Fitting an antibody to a PemK/MazF-like toxin

This site posed a mixed chemical problem. Acidic and basic side chains lay close together along the target's strands, between a loop rich in proline and leucine and a helix bearing a tryptophan. A binder had to pair charges, cover nonpolar surface and satisfy exposed backbone, all in one pose.

The target was a PemK-like, MazF-like toxin of a type II toxin-antitoxin system from Comamonadaceae, possibly just one domain of it: MAGDIVWCHFPQLPGLAPGPKPRPALVLEVREVVSGRLRVLVAYGTSKKLTSLHAGEFVVGKADVGAFRLAGLQADTKFCLQDAVELDFDDTWFKPPAHRPFGENPKIGVLHASLMRKAASAWKAVHSARKVK

The starting binder was an antibody Fv: VH: DVQLQESGPSLVKPSQTLSLTCSVTGDSIGSFYWSWIRKFPGNRLEYMGYVKYNGDASYNPSLKSRISITRDTSKNQYYLDLNSVTTEDTATYYCANSLQDYWGQGTLVTVSA VL: DIVLTQSPATLSVTPGNSVSLSCRASQSKAKYVHWYQQKSHESPRLLIKATSKRSSGIPSRFSGSGSGTDFTLSINSVETEDFGMYFCQQATSGPLTFGGGTKLEIK

The predicted pose of the binder on its target:
């Protein structure tokens, strides 16, 4: 689950409702909430502004063919860990891509192991200690 | 389970700053969005804003010049500061998690001379 | 801002009967609403998320529906513990806004 890439109707913050367009999202954390319900912490992926990386961002691109294919992506994608959200792991937010049978989970791929340190570094950068109040 | 608890003064004088604390147990504020919501006399609810796990905040435009929402991850607490209050700011103040399925019990703050 | 209009303001019902509470959004981009229950001296309780999904632990007699600008909370066979205030909230577009509430009371 963590490291999975899922098809997500990611909310448009400050909104807390399913977004209008599904996109890839990286699962950062999974936890069980009451009675077998799962919640996931997810960061959205975007194909925009790929060369202007802020703290908490990293790209999975076509130049790394193996990682790109394993992630199940169709375009160079930037994951934005500075905008991670907690969502219930249910069909409110997560649905399989349009060409899959009903009942399959919304997983489209997995973050390649070689990129896991990059993701961890991005997450650490999001939590820099500069402004503790 | 996640629990949220508001604390702070119940009476604030006009023109002063209203300051409240939300203490969170059962979860870390380092991973989520944390909100303040208030309920006026007469049952009108207003979403005030949130603070993110990285310290960035977003505010209701109606409060933009007066509101600050901050946090201290080492204490697992987040805060509301509302400047220059008037009697119109008398309300019950709630803290809530990002999904709004966990709420504090609320604290009534009266703004009165 | 998206204004949510709830009707009726007060709804009197005999326990055992079913009711529907209305929430109308001023703009179609609202798309989804959340529903909350608040009893006297309690905090709001999330009932329905994203128009139609019951929150954890919410009895099946509560259901939500709607699309566009018109949303409905339905309560089948109202029970005595259901009396109180009900609010809708649009959470699709900032700023997030609540409806004015419907008071459900015993007839």
């Amino acid at each position: 689950m963590a490291g999975d890439i899922v098809w997500c109707h990611f909310p448009q913050l400050p909104g807390l409702a399913p977004g209008p367009k599904p996109r890839p999202a990286l699962v950062l954390e999974v936890r069980e909430v009451v009675s077998g319900r799962l919640r996931v912490l997810v960061a959205y992926g975007t194909s925009k502004k790929l060369t202007s990386l802020h703290a908490g961002e990293f790209v999975v691109g076509k130049a790394d063919v193996g990682a790109f294919r394993l992630a199940g992506l169709q375009a160079d994608t930037k994951f934005c860990l500075q905008d991670a959200v907690e969502l219930d792991f249910d069909d409110t937010w997560f649905k399989p891509p349009a060409h899959r049978p009903f009942g399959e989970n919304p997983k489209i791929g997995v973050l390649h192991a070689s990129l896991m340190r990059k993701a961890a570094s991005a997450w650490k950068a999001v939590h820099s200690a500069r402004k503790v109040k | 389970d996640v629990q949220l608890q508001e604390s702070g003064p119940s009476l604030v004088k006009p023109s002063q700053t209203l300051s409240l604390t939300c203490s969170v147990t059962g979860d870390s504020i380092g991973s989520f969005y944390w909100s303040w919501i208030r309920k006026f006399p007469g049952n009108r609810l207003e979403y005030m804003g949130y603070v993110k796990y990285n310290g960035d905040a977003s505010y209701n435009p109606s409060l933009k010049s007066r509101i600050s929402i901050t946090r201290d991850t080492s204490k697992n607490q987040y805060y509301l500061d509302l400047n220059s209050v008037t009697t119109e700011d008398t309300a019950t103040y709630y803290c809530a998690n990002s999904l709004q399925d966990y709420w504090g019990q609320g604290t009534l703050v009266t703004v009165s001379a | 801002d998206i204004v949510l209009t709830q009707s009726p303001a007060t709804l009197s019902v005999t326990p055992g009967n079913s009711v529907s509470l209305s929430c109308r959004a001023s703009q179609s981009k609202a798309k989804y609403v959340h529903w909350y229950q608040q009893k006297s001296h309690e905090s709001p309780r999330l009932l329905i998320k994203a128009t139609s999904k019951r929150s954890s632990g919410i009895p099946s007699r509560f259901s939500g529906s709607g699309s566009g600008t018109d949303f409905t909370l339905s309560i089948n066979s109202v029970e005595t513990e259901d009396f109180g205030m009900y609010f809708c909230q649009q959470a699709t577009s900032g700023p997030l806004t609540f409806g004015g509430g419907t008071k459900l009371e015993i007839k």

H: and L: mark the antibody's heavy and light chains, target residues have no prefix, and numbering runs sequentially along each chain. All structures and outcomes were computed, not measured, with each effect judged by comparing predicted interfaces.

At the start, CDR-L1 and CDR-L3 met the target loop from P14 to P18, CDR-H2 faced L81 to A84 and the helix, and CDR-H3 lay against R39 and E86. A script chose the mutations. Each candidate was built on the current lead and compared with it, and its mutations were carried forward only if it became the new lead.

1. L:T51A, in CDR-L2, lowered predicted affinity. The threonine had no consistent contact with the target, yet with alanine the complex could not be modelled reliably. Contacts did not explain this, though the threonine may have supported the shape of its own loop.

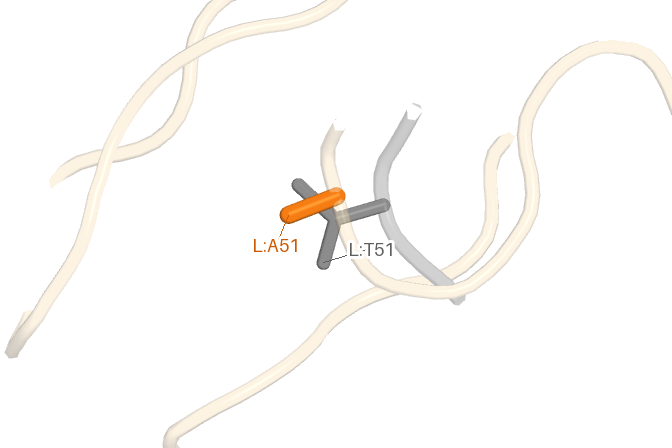
L:T51A, with no target residue near enough to draw; close-ups show old side chains in gray, new ones in orange and target residues in blue. The close-ups each come from a single predicted structure, whose polar contacts are dashed; only those that persist from model to model count as bonds in the text.

2. H:L99H, in CDR-H3, made predicted binding stronger and became the current lead. Leucine had rested against R39 and E86. Histidine kept both contacts, reached L16 and added a hydrogen bond to E86, so a compact polar ring seemed to suit this charged patch. Elsewhere, H:Y33 gained a bond to the A84 backbone, while H:F32 lost L41 and H:Q100 lost L16.

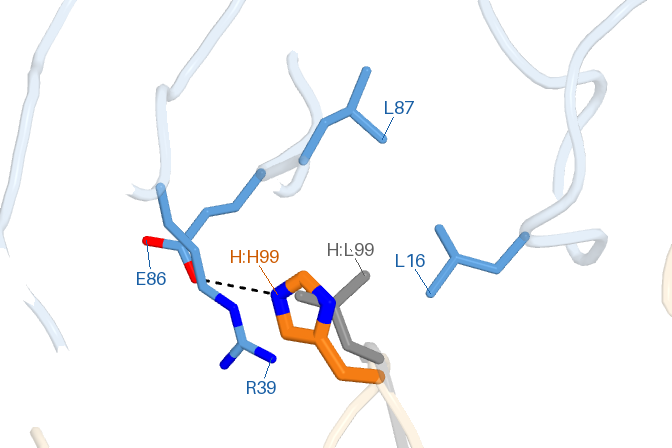
H:L99H with target residues L16, R39, E86 and L87.

3. With H:K52N, in CDR-H2, the modelled interface deteriorated sharply. Lysine had formed a salt bridge with D83 and a hydrogen bond to the Q82 backbone. Asparagine, shorter and neutral, gave no dependable pose, suggesting that a long, positive side chain mattered here.

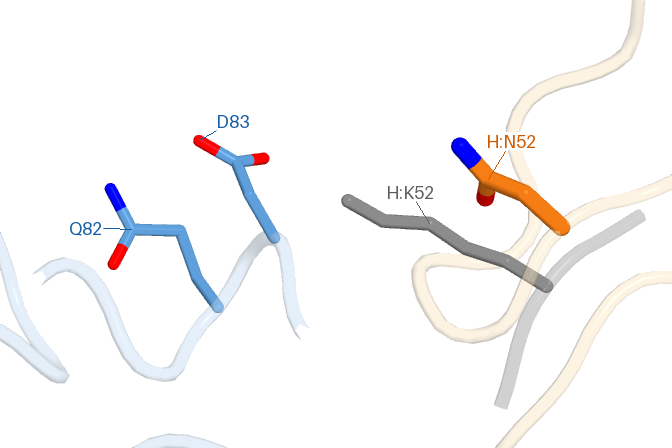
H:K52N with target residues Q82 and D83.

4. H:D56S + L:T92N, in CDR-H2 and CDR-L3, scored below the current lead. H:D56 had grazed K131, whereas serine found no lasting partner. L:T92 had brushed Q12 and A17, and asparagine instead bonded to the P18 backbone. That new hydrogen bond was not enough, and neither mutation could be blamed separately.

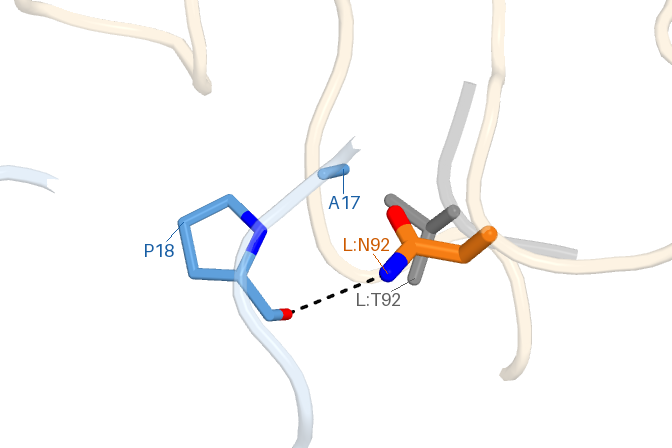
L:T92N with target residues A17 and P18.

5. For L:L96D, in CDR-L3, predicted affinity fell steeply. Leucine had lain against P14, and with aspartate the pose became uncertain. A carboxylate beside a proline ring probably gave up its water without gaining a partner.

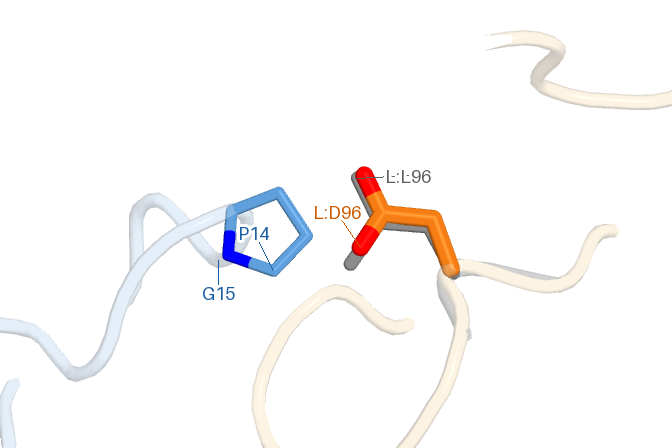
L:L96D laid onto the earlier design's pose, with target residues P14 and G15.

6. H:H99F, in CDR-H3, made predicted binding much weaker. Histidine had touched L16 and R39 and hydrogen-bonded to E86. Phenylalanine, larger and unable to make that bond, left no trustworthy pose. An aromatic ring alone was apparently insufficient.

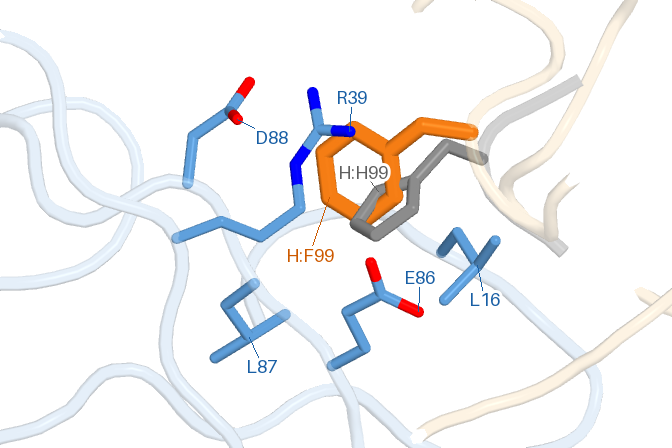
H:H99F with target residues L16, R39, E86, L87 and D88.

7. L:S56N, in CDR-L2, left predicted affinity about the same. Serine had only skimmed V34 and R37, while asparagine hydrogen-bonded to R37. At this edge of the interface, the bond may simply have replaced one to water. The current lead kept its serine.

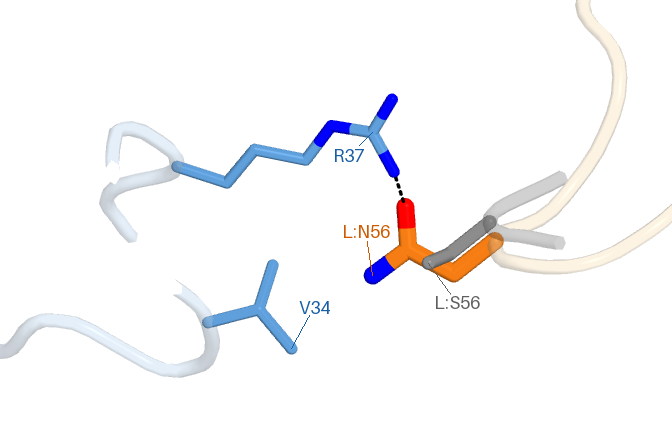
L:S56N with target residues V34 and R37.

8. With H:N54S + L:A91Y, in CDR-H2 and CDR-L3, the modelled interface improved, and both were carried forward. H:N54 had contacted V126, whereas serine sat loosely near Q82 and K131. L:Y91 kept the alanine's backbone hydrogen bonds with L16 and A17 and also pressed against both residues. H:Y33 and H:Y50 joined it around L16, although H:Y50 left P14 and the bonds to the Q82 and A84 backbones disappeared. Better coverage of the nonpolar loop was a plausible cause, but neither mutation was tested alone.

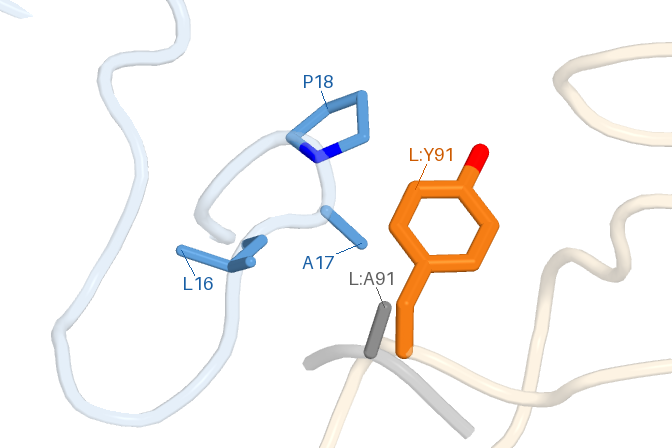
L:A91Y with target residues L16, A17 and P18.

9. H:S31T, in CDR-H1, scored level with the current lead. Serine had been at the fringe of L41 and A84. Threonine, with its extra methyl group, made firmer contact with L41, seemingly too small an addition to matter.

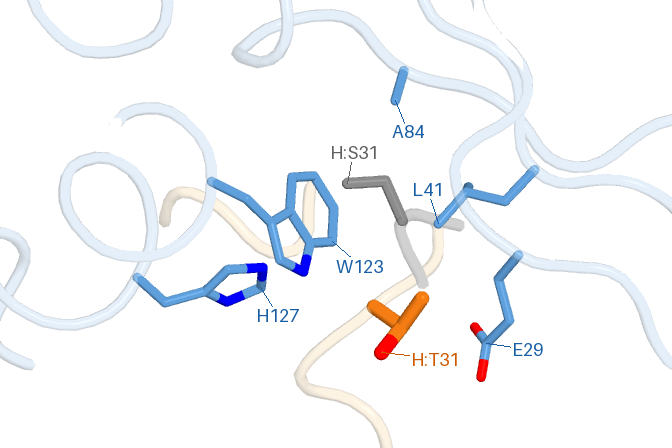
H:S31T with target residues E29, L41, A84, W123 and H127.

10. For L:K53L, in CDR-L2, predicted affinity was far lower. Lysine had lain along D90 and formed a salt bridge with D91. With leucine, the antibody could not be placed with confidence, probably because this acidic loop had lost its countercharge.

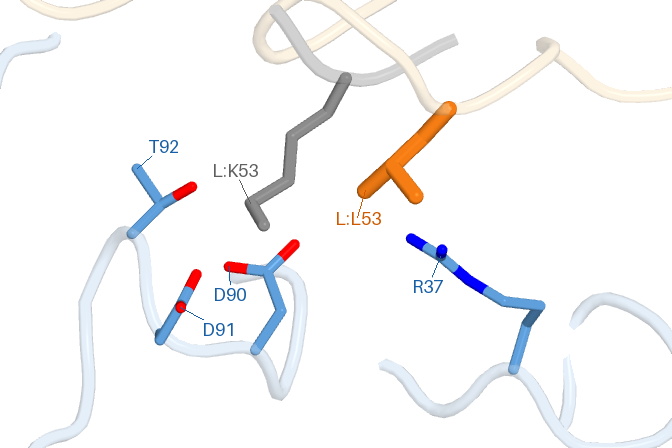
L:K53L with target residues R37, D90, D91 and T92.

11. L:Y91F, in CDR-L3, made no appreciable difference to predicted binding, and tyrosine stayed. Phenylalanine reproduced both the backbone hydrogen bonds and the packing with L16 and A17. The hydroxyl therefore appeared dispensable against this nonpolar stretch.

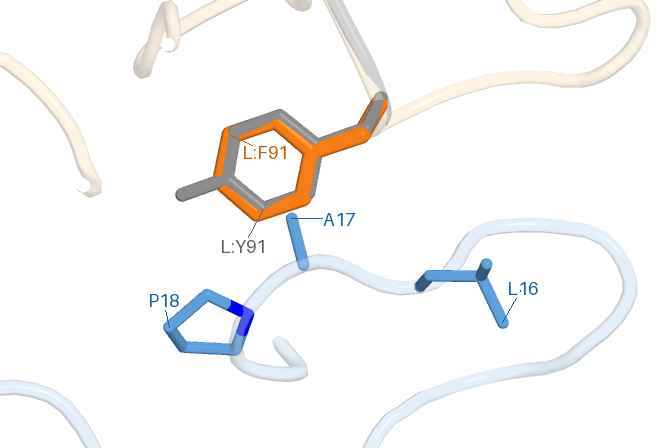
L:Y91F with target residues L16, A17 and P18.

12. With H:H99Y, in CDR-H3, predicted affinity fell a long way. Histidine had by now fitted against R39, E86 and L87, still bonded to E86. Tyrosine abandoned E86 and hydrogen-bonded to W93 and the D88 backbone, while H:Y33 lost V85, H:Y50 lost L16 and H:Y53 lost R130. Since leucine had been tolerated and phenylalanine had not, the six-membered rings were probably too bulky, and new bonds did not compensate.

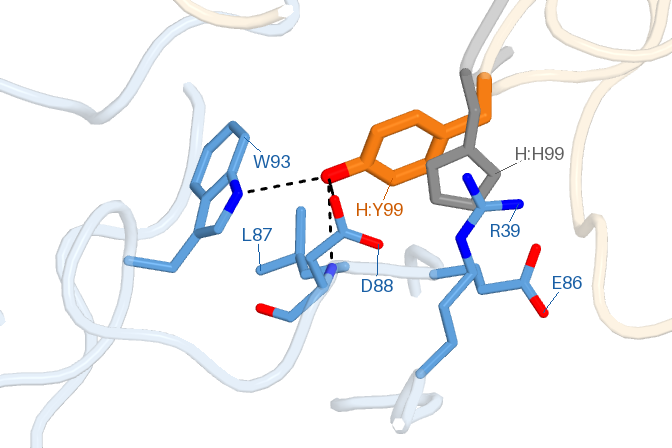
H:H99Y with target residues R39, E86, L87, D88 and W93.

13. H:K52R, in CDR-H2, held predicted affinity roughly steady, so lysine was retained. Arginine preserved the salt bridge with D83 and the contact with L13 that lysine had acquired. Set beside the asparagine result, this implied that either long, positive side chain would serve.

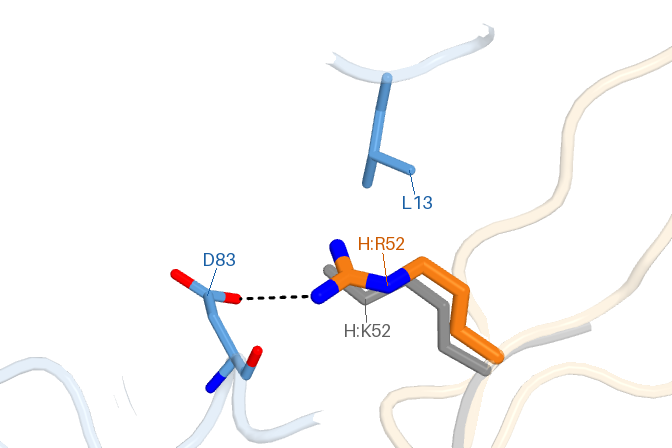
H:K52R with target residues L13 and D83.

14. H:G30L, in CDR-H1, scored much the same as the current lead. Glycine had no regular partner on the target, and leucine came only into glancing contact with E29. The added bulk apparently found little to bury.

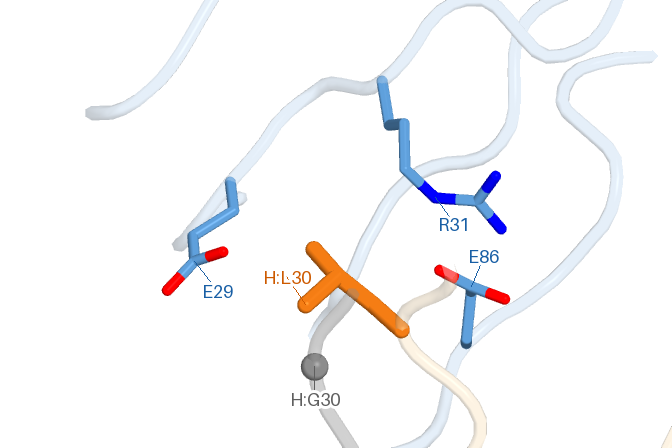
H:G30L with target residues E29, R31 and E86, the old binder laid onto the new pose.

15. With H:F32Y + H:Y33F, both in CDR-H1, the modelled interface was essentially no better or worse. The ring at H:32 traded E86 for L41, and the ring at H:33 kept L13, L16 and V85. H:Y50 shifted from L16 to P14. Moving the hydroxyl between neighbours seemed tolerable, though opposing effects could have cancelled.

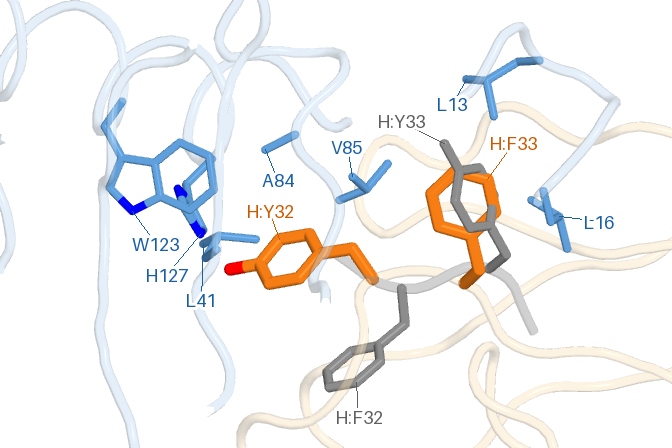
H:F32Y + H:Y33F with target residues L13, L16, L41, A84, V85, W123 and H127.

16. H:Y33I, in CDR-H1, left predicted binding about where it was. Tyrosine had covered L13, L16 and V85, whereas isoleucine just reached the two leucines, and H:Y50 again moved from L16 to P14. The contacts did not explain why so much lost packing cost so little. Tyrosine remained.

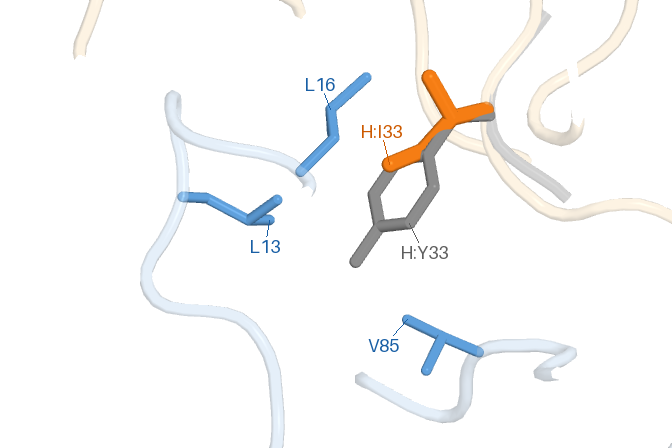
H:Y33I with target residues L13, L16 and V85.

17. With H:Y53V, in CDR-H2, predicted affinity rose, giving a new lead. The tyrosine, originally near A84 and W123, had by this stage moved to H127 and R130, hydrogen-bonding to both. Valine instead settled against A84 and W123. H:Y33 gained bonds to the D83 and A84 backbones and H:F32 touched R31, although contacts with L13 and between L:T92 and A17 were lost. A small nonpolar side chain probably fitted this spot better and let its neighbours approach the target backbone.

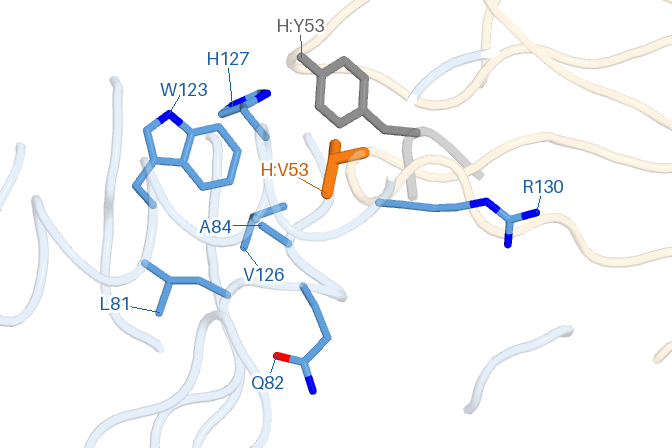
H:Y53V with target residues L81, Q82, A84, W123, V126, H127 and R130.

That last candidate was the best overall. It carried H:Y53V + H:N54S + H:L99H + L:A91Y, its interface was modelled with confidence, and its predicted binding was far stronger than that of the starting antibody.

The final sequences were: VH: DVQLQESGPSLVKPSQTLSLTCSVTGDSIGSFYWSWIRKFPGNRLEYMGYVKVSGDASYNPSLKSRISITRDTSKNQYYLDLNSVTTEDTATYYCANSHQDYWGQGTLVTVSA VL: DIVLTQSPATLSVTPGNSVSLSCRASQSKAKYVHWYQQKSHESPRLLIKATSKRSSGIPSRFSGSGSGTDFTLSINSVETEDFGMYFCQQYTSGPLTFGGGTKLEIK

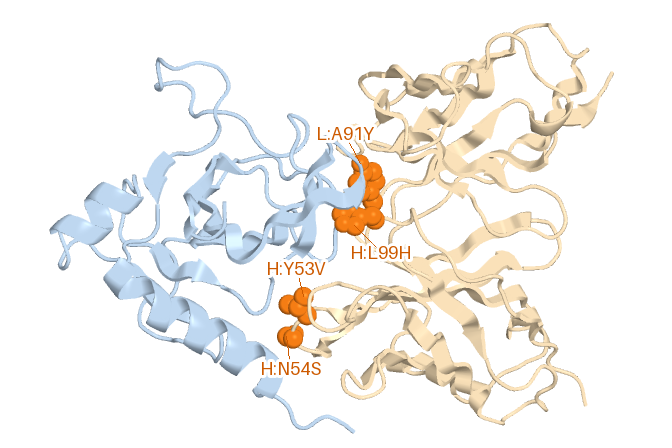
The whole final complex, with the target in pale blue, the binder in pale orange and side chains that differ from the start as orange spheres.

What, then, did this target want? For its charged surface, the predictions favored lysine or arginine at H:52 opposite D83, lysine at L:53 opposite D91, and histidine at H:99 bonded to E86. The final model also paired H:D27 with R31, H:D56 with R130, H:D101 with R39 and L:K49 with D88, though none of these was tested alone.

For its nonpolar surface, the predictions favored valine at H:53 against A84 and W123, and leucine at L:96 beside the P14 to L16 loop. Tyrosine or phenylalanine served equally at L:91, over L16 and A17, although the gain there came together with H:S54. H:33 tolerated tyrosine, phenylalanine or isoleucine before H:V53 arrived, and extra contacts at H:30, H:31 and L:56 brought no evident benefit.

The predictions argued against removing the positive charge at H:52 or L:53, placing an acid at L:96, putting phenylalanine or tyrosine at H:99, and reducing L:T51 to alanine. Overall, they favored keeping the salt bridges and matching side-chain size to the space available over simply adding hydrogen bonds.